Tuning a minibinder against a Maf/HAM1 pyrophosphatase

Our target is a putative house-cleaning NTP pyrophosphatase of the Maf/HAM1 superfamily, from Glaciimonas.

Target sequence: MNDTQNLPPLPDRLSVDPRSPYHNAAIFEHHVGIKLNDKERFDVEEYCISEGWIKVAAGKALDRNGNPLMTKVKGTVEAFYR

Starting binder sequence: EIVFYEEAFENISEVEDFVDSFENAYEAEIEDGDETYDAYEVEVEYDNKSYYAYIVVEEDDDVPYVYVVFSSEVER

Co-folded model of the target and the binder:
């Protein structure tokens, strides 16, 4: 069986939203972990390593359009497979 | 939108001192439709649990205001 255990390289920017141009469904066949400033986060909806942010929902708050209120939290981002 | 704390500050330096009183404060930007607001993400402790909270900074009549919106419990 030649089905490889090789994982796609984690990109600089990745979104869980399938409507995003940064979405990659092949990556989400695996478990992805994210750290911000050396502390693991479990609430990340998008990250960008080169720009240094993660995007998370601000609690249960909604924006003026009724969508989850999103927040970019700035810092050193690390992505990894579990 | 939930606001748990509002305070008017005299200047941005006083806002920064307020933010520094919290643990693990990091710069953030809140996206509200097409608008963005400067903010900070901090950790707060309540009833022996940790929460992320968002301190939003905006001006009203040239006075900086701070809004604190508590969010989800910090996972371990």
């Amino acid at each position: 069986m030649n089905d490889t255990q090789n994982l796609p390289p984690l990109p600089d920017r990745l979104s869980v939203d399938p409507r995003s141009p940064y979405h990659n469904a092949a990556i989400f066949e695996h478990h992805v972990g994210i750290k911000l400033n050396d502390k693991e986060r479990f609430d990340v909806e998008e990250y960008c390593i080169s720009e240094g942010w993660i995007k998370v929902a601000a609690g249960k708050a909604l924006d003026r359009n009724g969508n989850p209120l999103m927040t970019k939290v700035k810092g050193t981002v690390e992505a990894f497979y579990r | 939108e939930i606001v748990f704390y509002e305070e008017a500050f005299e200047n941005i330096s006083e806002v920064e001192d307020f933010v520094d009183s919290f643990e693990n404060a990091y710069e953030a930007e809140i996206e509200d439709g097409d608008e963005t607001y400067d903010a900070y993400e901090v950790e707060v402790e309540y009833d022996n649990k940790s929460y992320y909270a968002y301190i939003v900074v905006e001006e009203d009549d040239d006075v900086p205001y701070v809004y604190v919106v508590f969010s989800s419990e910090v996972e371990r």

Every structure and binding effect we discuss is a computed prediction rather than a measurement.

We begin with a binder mutant carrying p.Tyr26Leu, p.Pro64Ala and p.Ser71Tyr. In complex with the target, it is predicted to be affinity-neutral. On the binder's first strand, Tyr26 rests against target Asn37, whereas leucine meets target Val73, perhaps an even trade. Position 64 makes no lasting contact, and position 71 only grazes the target's loop around Gly59. The starting design remains the baseline.

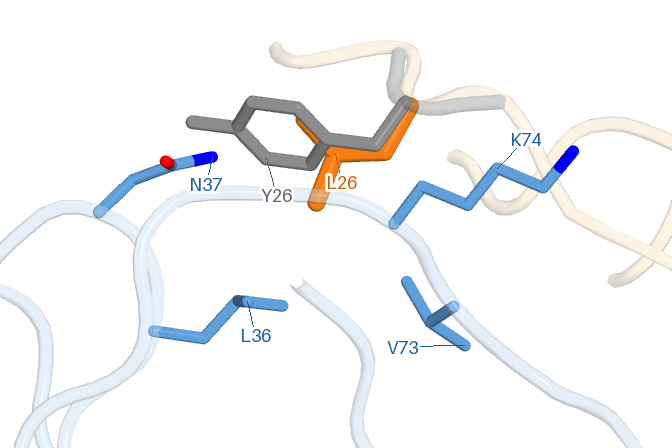
Binder p.Tyr26Leu, with the old side chain gray, the new one orange, and target Leu36, Asn37, Val73 and Lys74 blue. Each close-up shows one of several predicted models, with close polar atoms joined by dashes; the text goes by what most predictions agree on, which may be fewer bonds.

Next come p.Glu16Lys and p.Glu35Asp. Per the model, they probably leave recognition of the target intact. Binder position 16 sits on the helix, out of contact, and either acid at position 35, on the second strand, merely brushes target Arg64. We keep neither replacement.

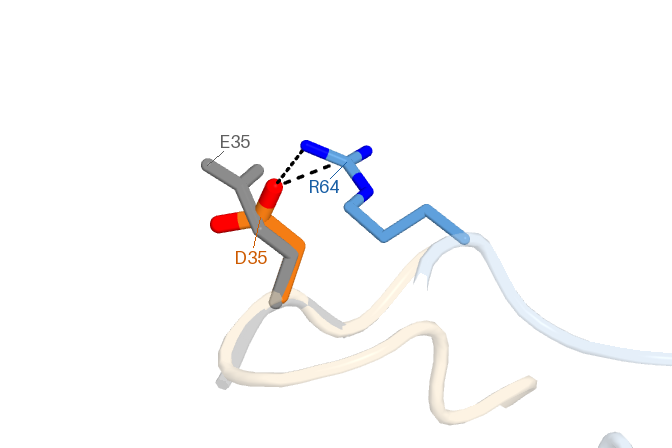
Binder p.Glu35Asp with target Arg64.

The mutant with p.Tyr26Phe, p.Ala28Leu and p.Glu75Phe is predicted to leave the binder far less able to bind, and is dropped. In the baseline, these positions lie against target Asn37, Val73 and Phe42, respectively. The mutant cannot be placed reliably on the target, so we have no new contacts to read. Leucine may be too bulky for the space alanine occupies, but any of the three replacements could be responsible.

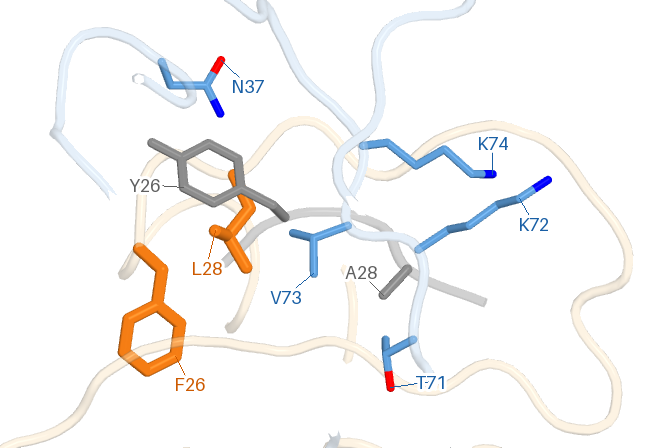
Binder p.Tyr26Phe and p.Ala28Leu, laid onto the earlier pose, with target Asn37, Val73 and neighbors.

Now take p.Glu7Lys with p.Phe70Gly. The modelled effect is affinity-enhancing, and this becomes the baseline. Binder loop position 7 stays clear of the target. On the fourth strand, Phe70 has no stable contact, while glycine just reaches target Ala58. Elsewhere, binder Tyr26 gains packing on target Val73 and binder Tyr37 hydrogen-bonds to target Arg64, although binder Glu41 comes near the like-charged target Asp43. Removing the ring may let the binder settle differently, but we cannot separate that from the charge reversal.

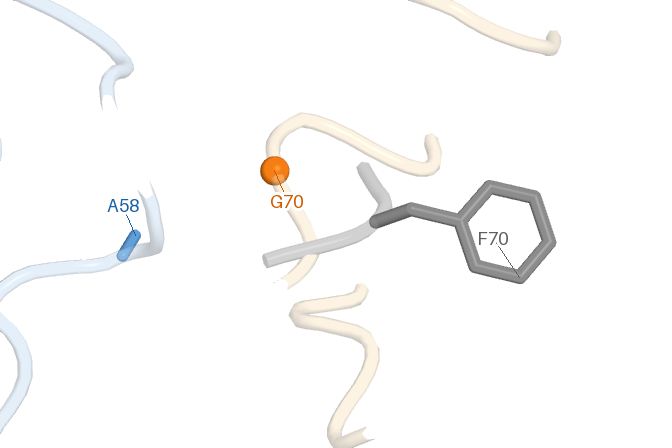
Binder p.Phe70Gly with target Ala58, the old binder laid onto the new pose.

Our next mutant combines p.Ala8Thr, p.Asp20Lys and p.Glu35Asp. The model suggests that it enhances recognition, so all three enter the baseline. Binder positions 8 and 20 lie outside the interface, and Tyr26 loses its hold on target Val73. But where Glu35 only skirted target Arg64, the shorter aspartate now forms a salt bridge. That plausibly helps, though the same replacement made no bridge earlier, so its value seems to depend on the surrounding sequence.

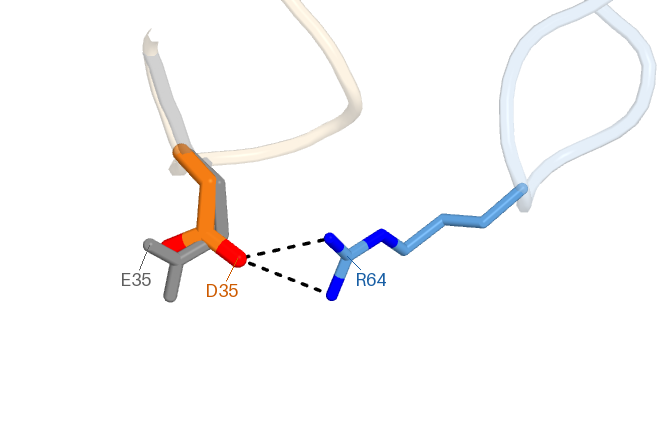
Binder p.Glu35Asp with target Arg64.

With p.Glu1Asn, p.Asn11Thr and p.Ser13Asn, the binder is expected to be about as able to bind as before. These are polar exchanges in its loops and helix, and none engages the target before or after. The baseline stands.

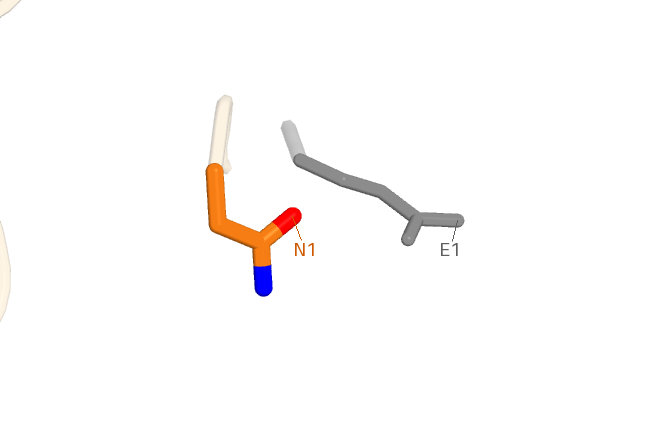
Binder p.Glu1Asn, with no target residue close enough to draw.

Consider p.Glu1Asn again, now with p.Glu43Thr and p.Tyr52Leu. The combination is computed to be affinity-neutral and is not kept. Position 1 remains out of contact. Threonine gives up binder Glu43's salt bridge to target Lys39. On the third strand, Tyr52 lies against target Arg41, while leucine only skims Arg41 and Asp43. Meanwhile, binder Tyr26 gains packing on target Leu36 and Val73, which may offset those losses.

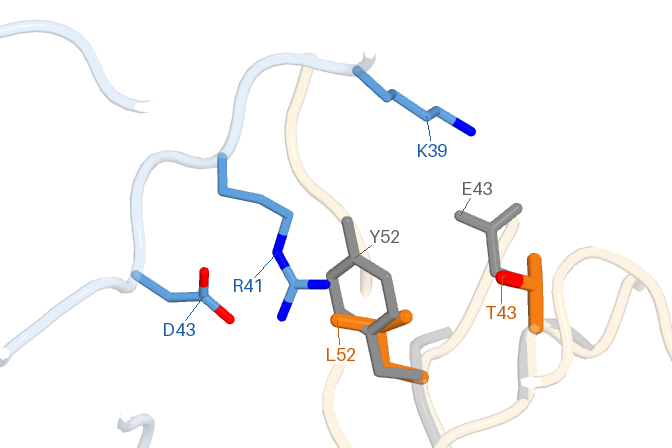
Binder p.Tyr52Leu and p.Glu43Thr with target Lys39, Arg41 and Asp43.

We return to p.Tyr26Leu and p.Ser71Tyr, this time with p.Val63Lys. Per the model, recognition probably improves, giving us a new baseline. Binder position 26 leaves polar target Asn37 for Leu36 and Val73, natural hydrophobic partners for leucine. Lys63 makes no contact and Tyr71 only grazes target Gly59 and Lys60, but neighboring binder Ser72 gains a hydrogen bond to the Gly59 backbone. Our first mutant shared two of these replacements and was neutral, so the gain presumably also involves the rest of the sequence.

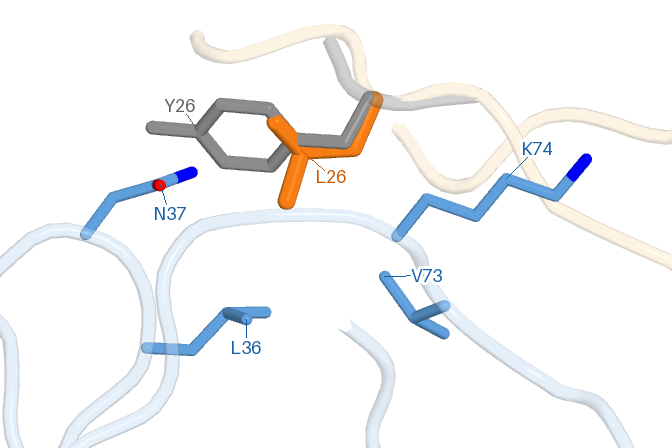
Binder p.Tyr26Leu with target Leu36, Asn37, Val73 and Lys74.

The pair p.Glu10Lys and p.Glu23Pro is predicted to leave the binder less able to bind, and we set it aside. Both positions are in binder loops with no stable target contact in either form, so the contacts offer no explanation. Proline restricts the backbone and could disturb its loop, but that is conjecture.

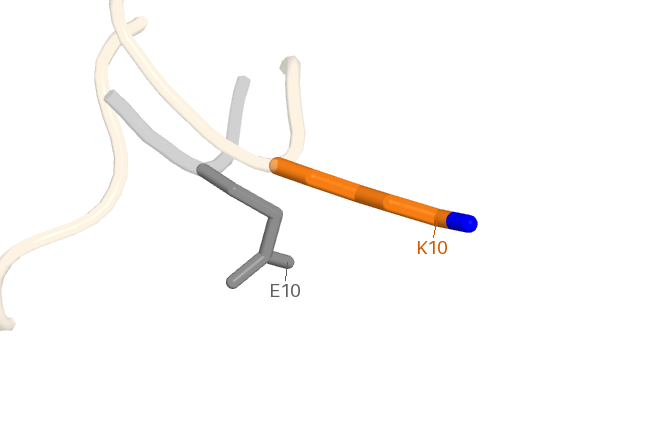
Binder p.Glu10Lys, with no target residue close enough to draw.

Three replacements on the binder's third strand follow: p.Ser50Leu, p.Tyr52Leu and p.Glu58Tyr. Together they are predicted to be affinity-reducing, so the baseline stays. Positions 50 and 58 never engage the target, while Leu52 again loses the packing on target Arg41. Other contacts go too: binder Leu26 with target Leu36, Ser72 with target Gly59, and Glu75 with target Phe42. An aromatic ring offers arginine a broad, flat face, which leucine may be unable to imitate.

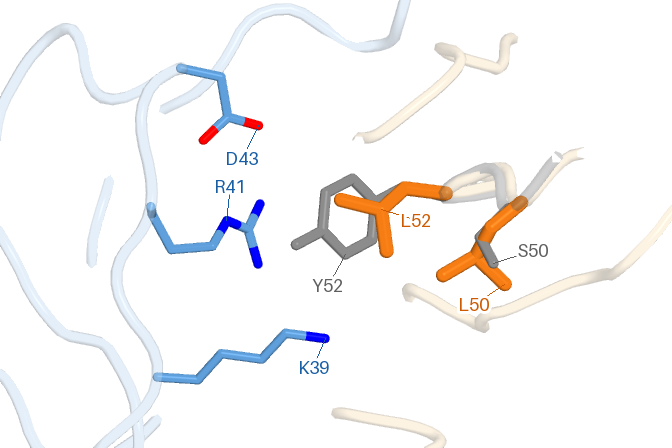
Binder p.Tyr52Leu and p.Ser50Leu with target Lys39, Arg41 and Asp43.

What about p.Tyr52Leu with p.Asp61Lys? In the model, this probably impairs recognition severely, and it is discarded. Leu52 makes only glancing contact with target Arg41 and Asp43, and binder Ser72 and Glu75 again lose their partners. Loop position 61 touches nothing on the target with either charge, so the contacts do not explain why this drop is so large.

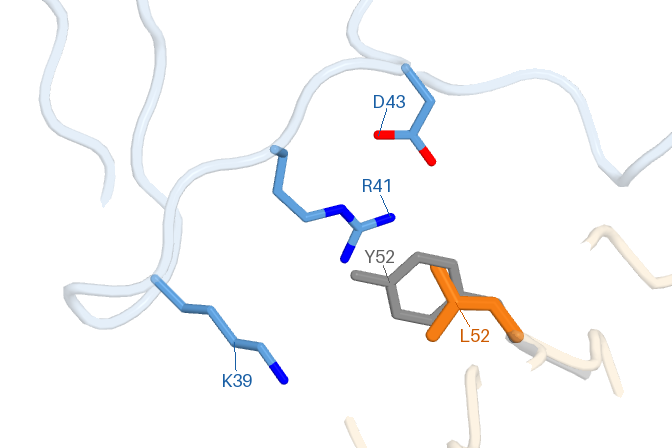
Binder p.Tyr52Leu with target Lys39, Arg41 and Asp43.

The mutant with p.Thr36Val, p.Tyr52Leu and p.Ser72Thr is expected to be less able to bind, and is not retained. Binder position 36 stays out of contact, and Leu52 sits loosely by target Arg41. Thr72 keeps a hydroxyl yet lacks serine's hydrogen bond to target Gly59, perhaps because its extra methyl alters the geometry. Binder Glu75 also parts from target Phe42.

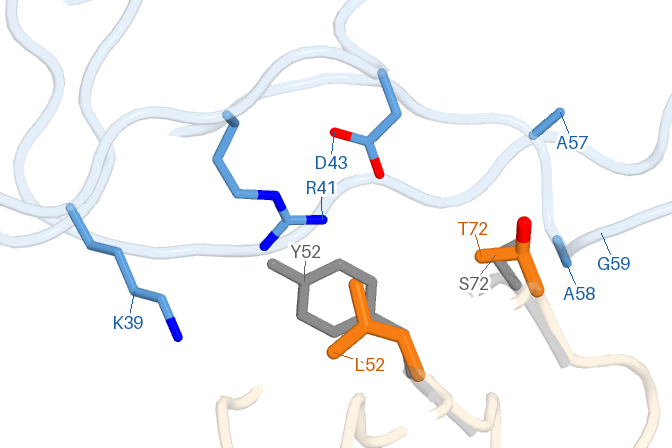
Binder p.Tyr52Leu and p.Ser72Thr with target Arg41, Gly59 and neighbors.

Now we try p.Glu58Tyr with p.Val74Ile. This mutant is computed to be affinity-reducing, leaving the baseline unchanged. Neither position holds the target before or after, but binder Glu75 loses its packing on target Phe42. The larger isoleucine next door may shift that terminal loop, although a contribution from Tyr58 cannot be excluded.

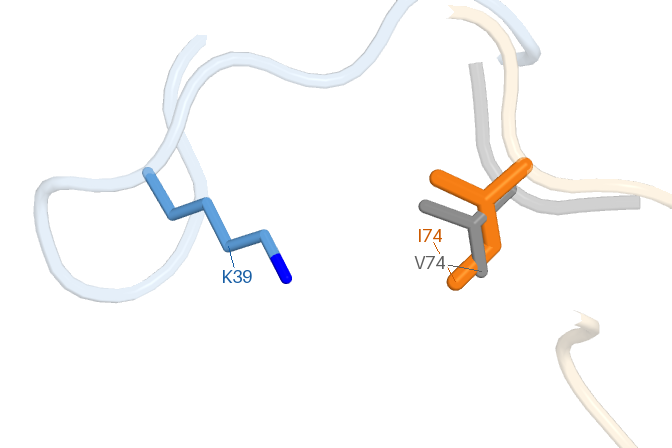
Binder p.Val74Ile with target Lys39.

Here are p.Tyr52Leu and p.Ser72Thr on their own. Per the model, they probably impair recognition, and we pass over them. The packing on target Arg41, the hydrogen bond to target Gly59 and the contact with target Phe42 all fall away, and a backbone hydrogen bond from binder Asp32 to target Arg64 apparently cannot compensate. So the earlier decline does not require Val36.

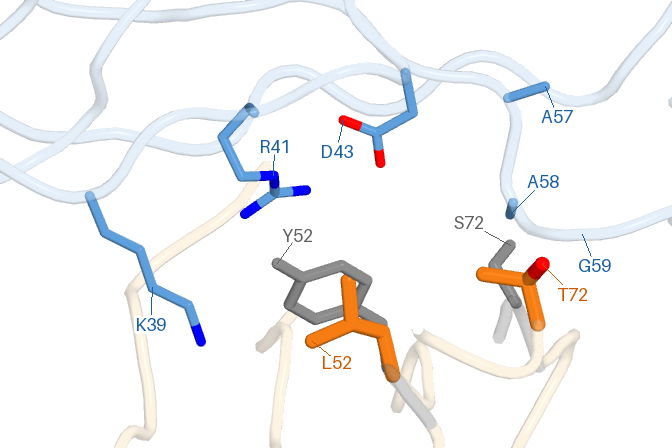
Binder p.Tyr52Leu and p.Ser72Thr with target Arg41, Gly59 and neighbors.

Combining p.Ala39Gly, p.Tyr52Leu and p.Pro64Ala is predicted to leave the binder less able to bind, so we keep the baseline. Binder positions 39 and 64 make no steady contact, though glycine could loosen the second strand. Leu52 again falls short of packing on target Arg41. Binder Glu27 gains packing on target Lys74, but Asp32 loses target Leu69 and Ser72 loses target Gly59. Leu52 is a recurring suspect, yet it is never tested alone, and one mutant containing it was neutral.

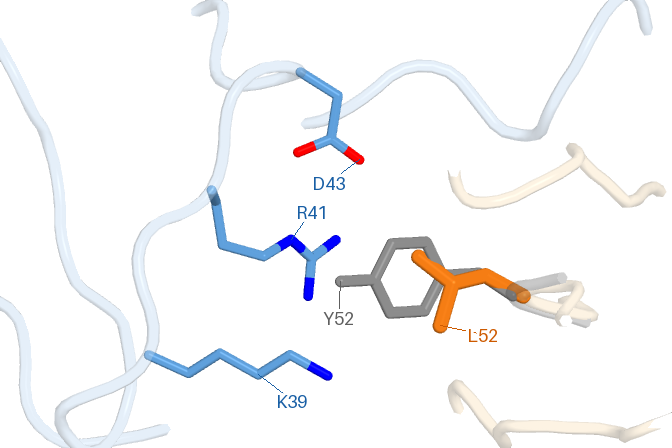
Binder p.Tyr52Leu with target Lys39, Arg41 and Asp43.

We turn to p.Leu26Gln, p.Ile30Tyr and p.Tyr52Ala. The modelled effect is strongly affinity-reducing, and none is kept. Gln26 still meets target Val73 but trades target Leu36 for a hydrogen bond to Asn37. Ile30 lies against target Leu69 and Thr71, whereas tyrosine keeps only Leu69. Ala52 no longer reaches target Arg41. Binder Glu31 also loses its salt bridge to target Lys55 and its backbone pairing with target Met70, suggesting that the bulky ring beside it pries the strands apart. Relief of the like-charge encounter between binder Asp32 and target Asp63 seems little compensation.

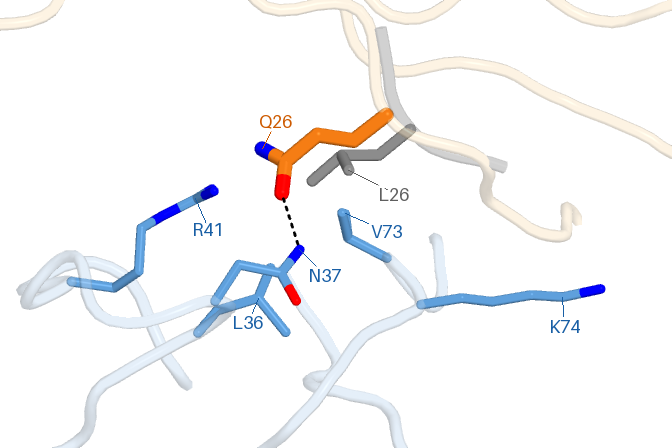
Binder p.Leu26Gln with target Leu36, Asn37, Val73 and neighbors.

Another mutant brings together p.Glu27Asp, p.Ala28Phe and p.Glu43Leu. The model suggests that it greatly impairs recognition, and it is dropped. In the baseline, binder Glu27 pairs through its backbone with target Lys74, Ala28 nestles against target Val73, and Glu43 bridges to target Lys39. No trustworthy pose emerges for the mutant. Losing that bridge was tolerated once before, while both mutants that enlarge Ala28 lack a reliable pose, so crowding is a reasonable but unproven explanation.

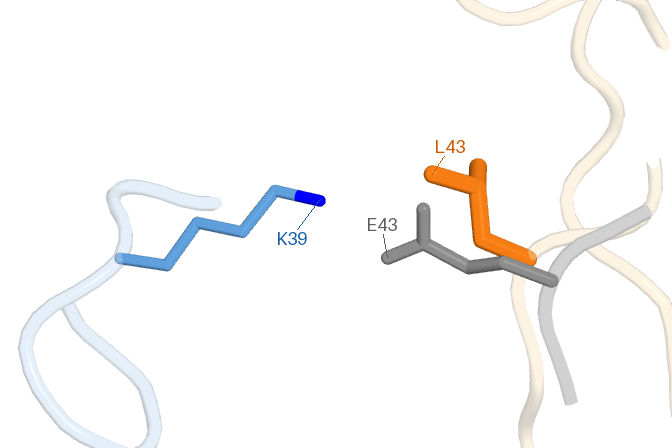
Binder p.Glu43Leu, laid onto the earlier pose, with target Lys39.

With p.Glu6Tyr and p.Ser50Asp, the binder is expected to remain about as able to bind, and the baseline holds. Neither position engages the target. Binder Asp32 gains a backbone hydrogen bond to target Arg64 while Ser72 loses its bond to target Gly59, which may roughly balance.

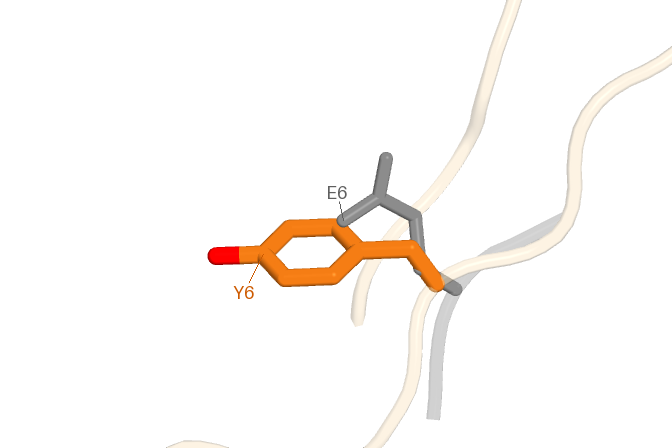
Binder p.Glu6Tyr, with no target residue close enough to draw.

The best design overall therefore carries p.Glu7Lys, p.Ala8Thr, p.Asp20Lys, p.Tyr26Leu, p.Glu35Asp, p.Val63Lys, p.Phe70Gly and p.Ser71Tyr. It is predicted to bind far better than the starting design, with a confidently modelled interface.

Final binder sequence: EIVFYEKTFENISEVEDFVKSFENALEAEIEDGDDTYDAYEVEVEYDNKSYYAYIVVEEDDDKPYVYVVGYSEVER

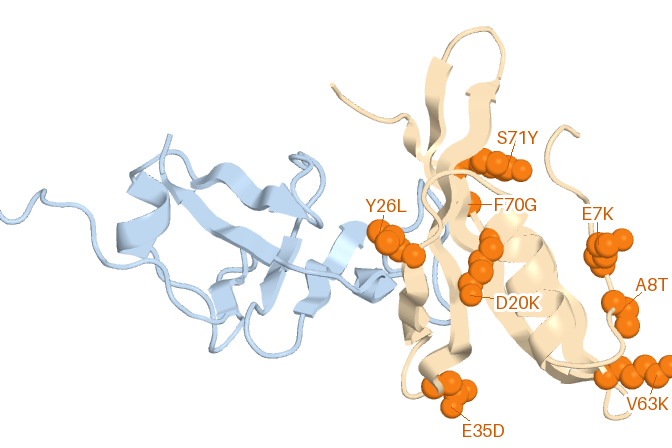
The final complex, with the target pale blue, the binder pale orange, and side chains that differ from the start as orange spheres.

So what does this target want? The predictions favor a binder strand paired along its edge, with the backbones of binder Glu27, Glu29 and Glu31 bonded to target Lys74, Lys72 and Met70. Between those positions, they favor modest hydrophobic side chains: Leu26 against target Leu36 and Val73, a small Ala28 against target Val73, and Ile30 against target Leu69 and Thr71.

Around that strand, the favored design meets the target's positive charges with acids. Binder Glu29 pairs with target Lys74, Glu31 with Lys55, Asp32 and Asp35 with Arg64, Glu41 with Arg41, and Glu43 with Lys39, although this last bridge may be dispensable. It also keeps aromatic binder Tyr52 on target Arg41 and Tyr54 on target Val56, Ala58 and Thr71. Binder Val69 rests on target Leu69, Ser72 offers a hydrogen bond to target Gly59, and Glu75 lies against target Phe42.

The predictions argue against bulk at binder positions 28 and 30, against shrinking Tyr52, and against disturbing the tail around Ser72 and Glu75. Added lysines away from the interface appear in improved, neutral and weakened mutants alike, so they support no simple charge rule. Because replacements always came in groups, treat each of these preferences as an inference about a modelled complex.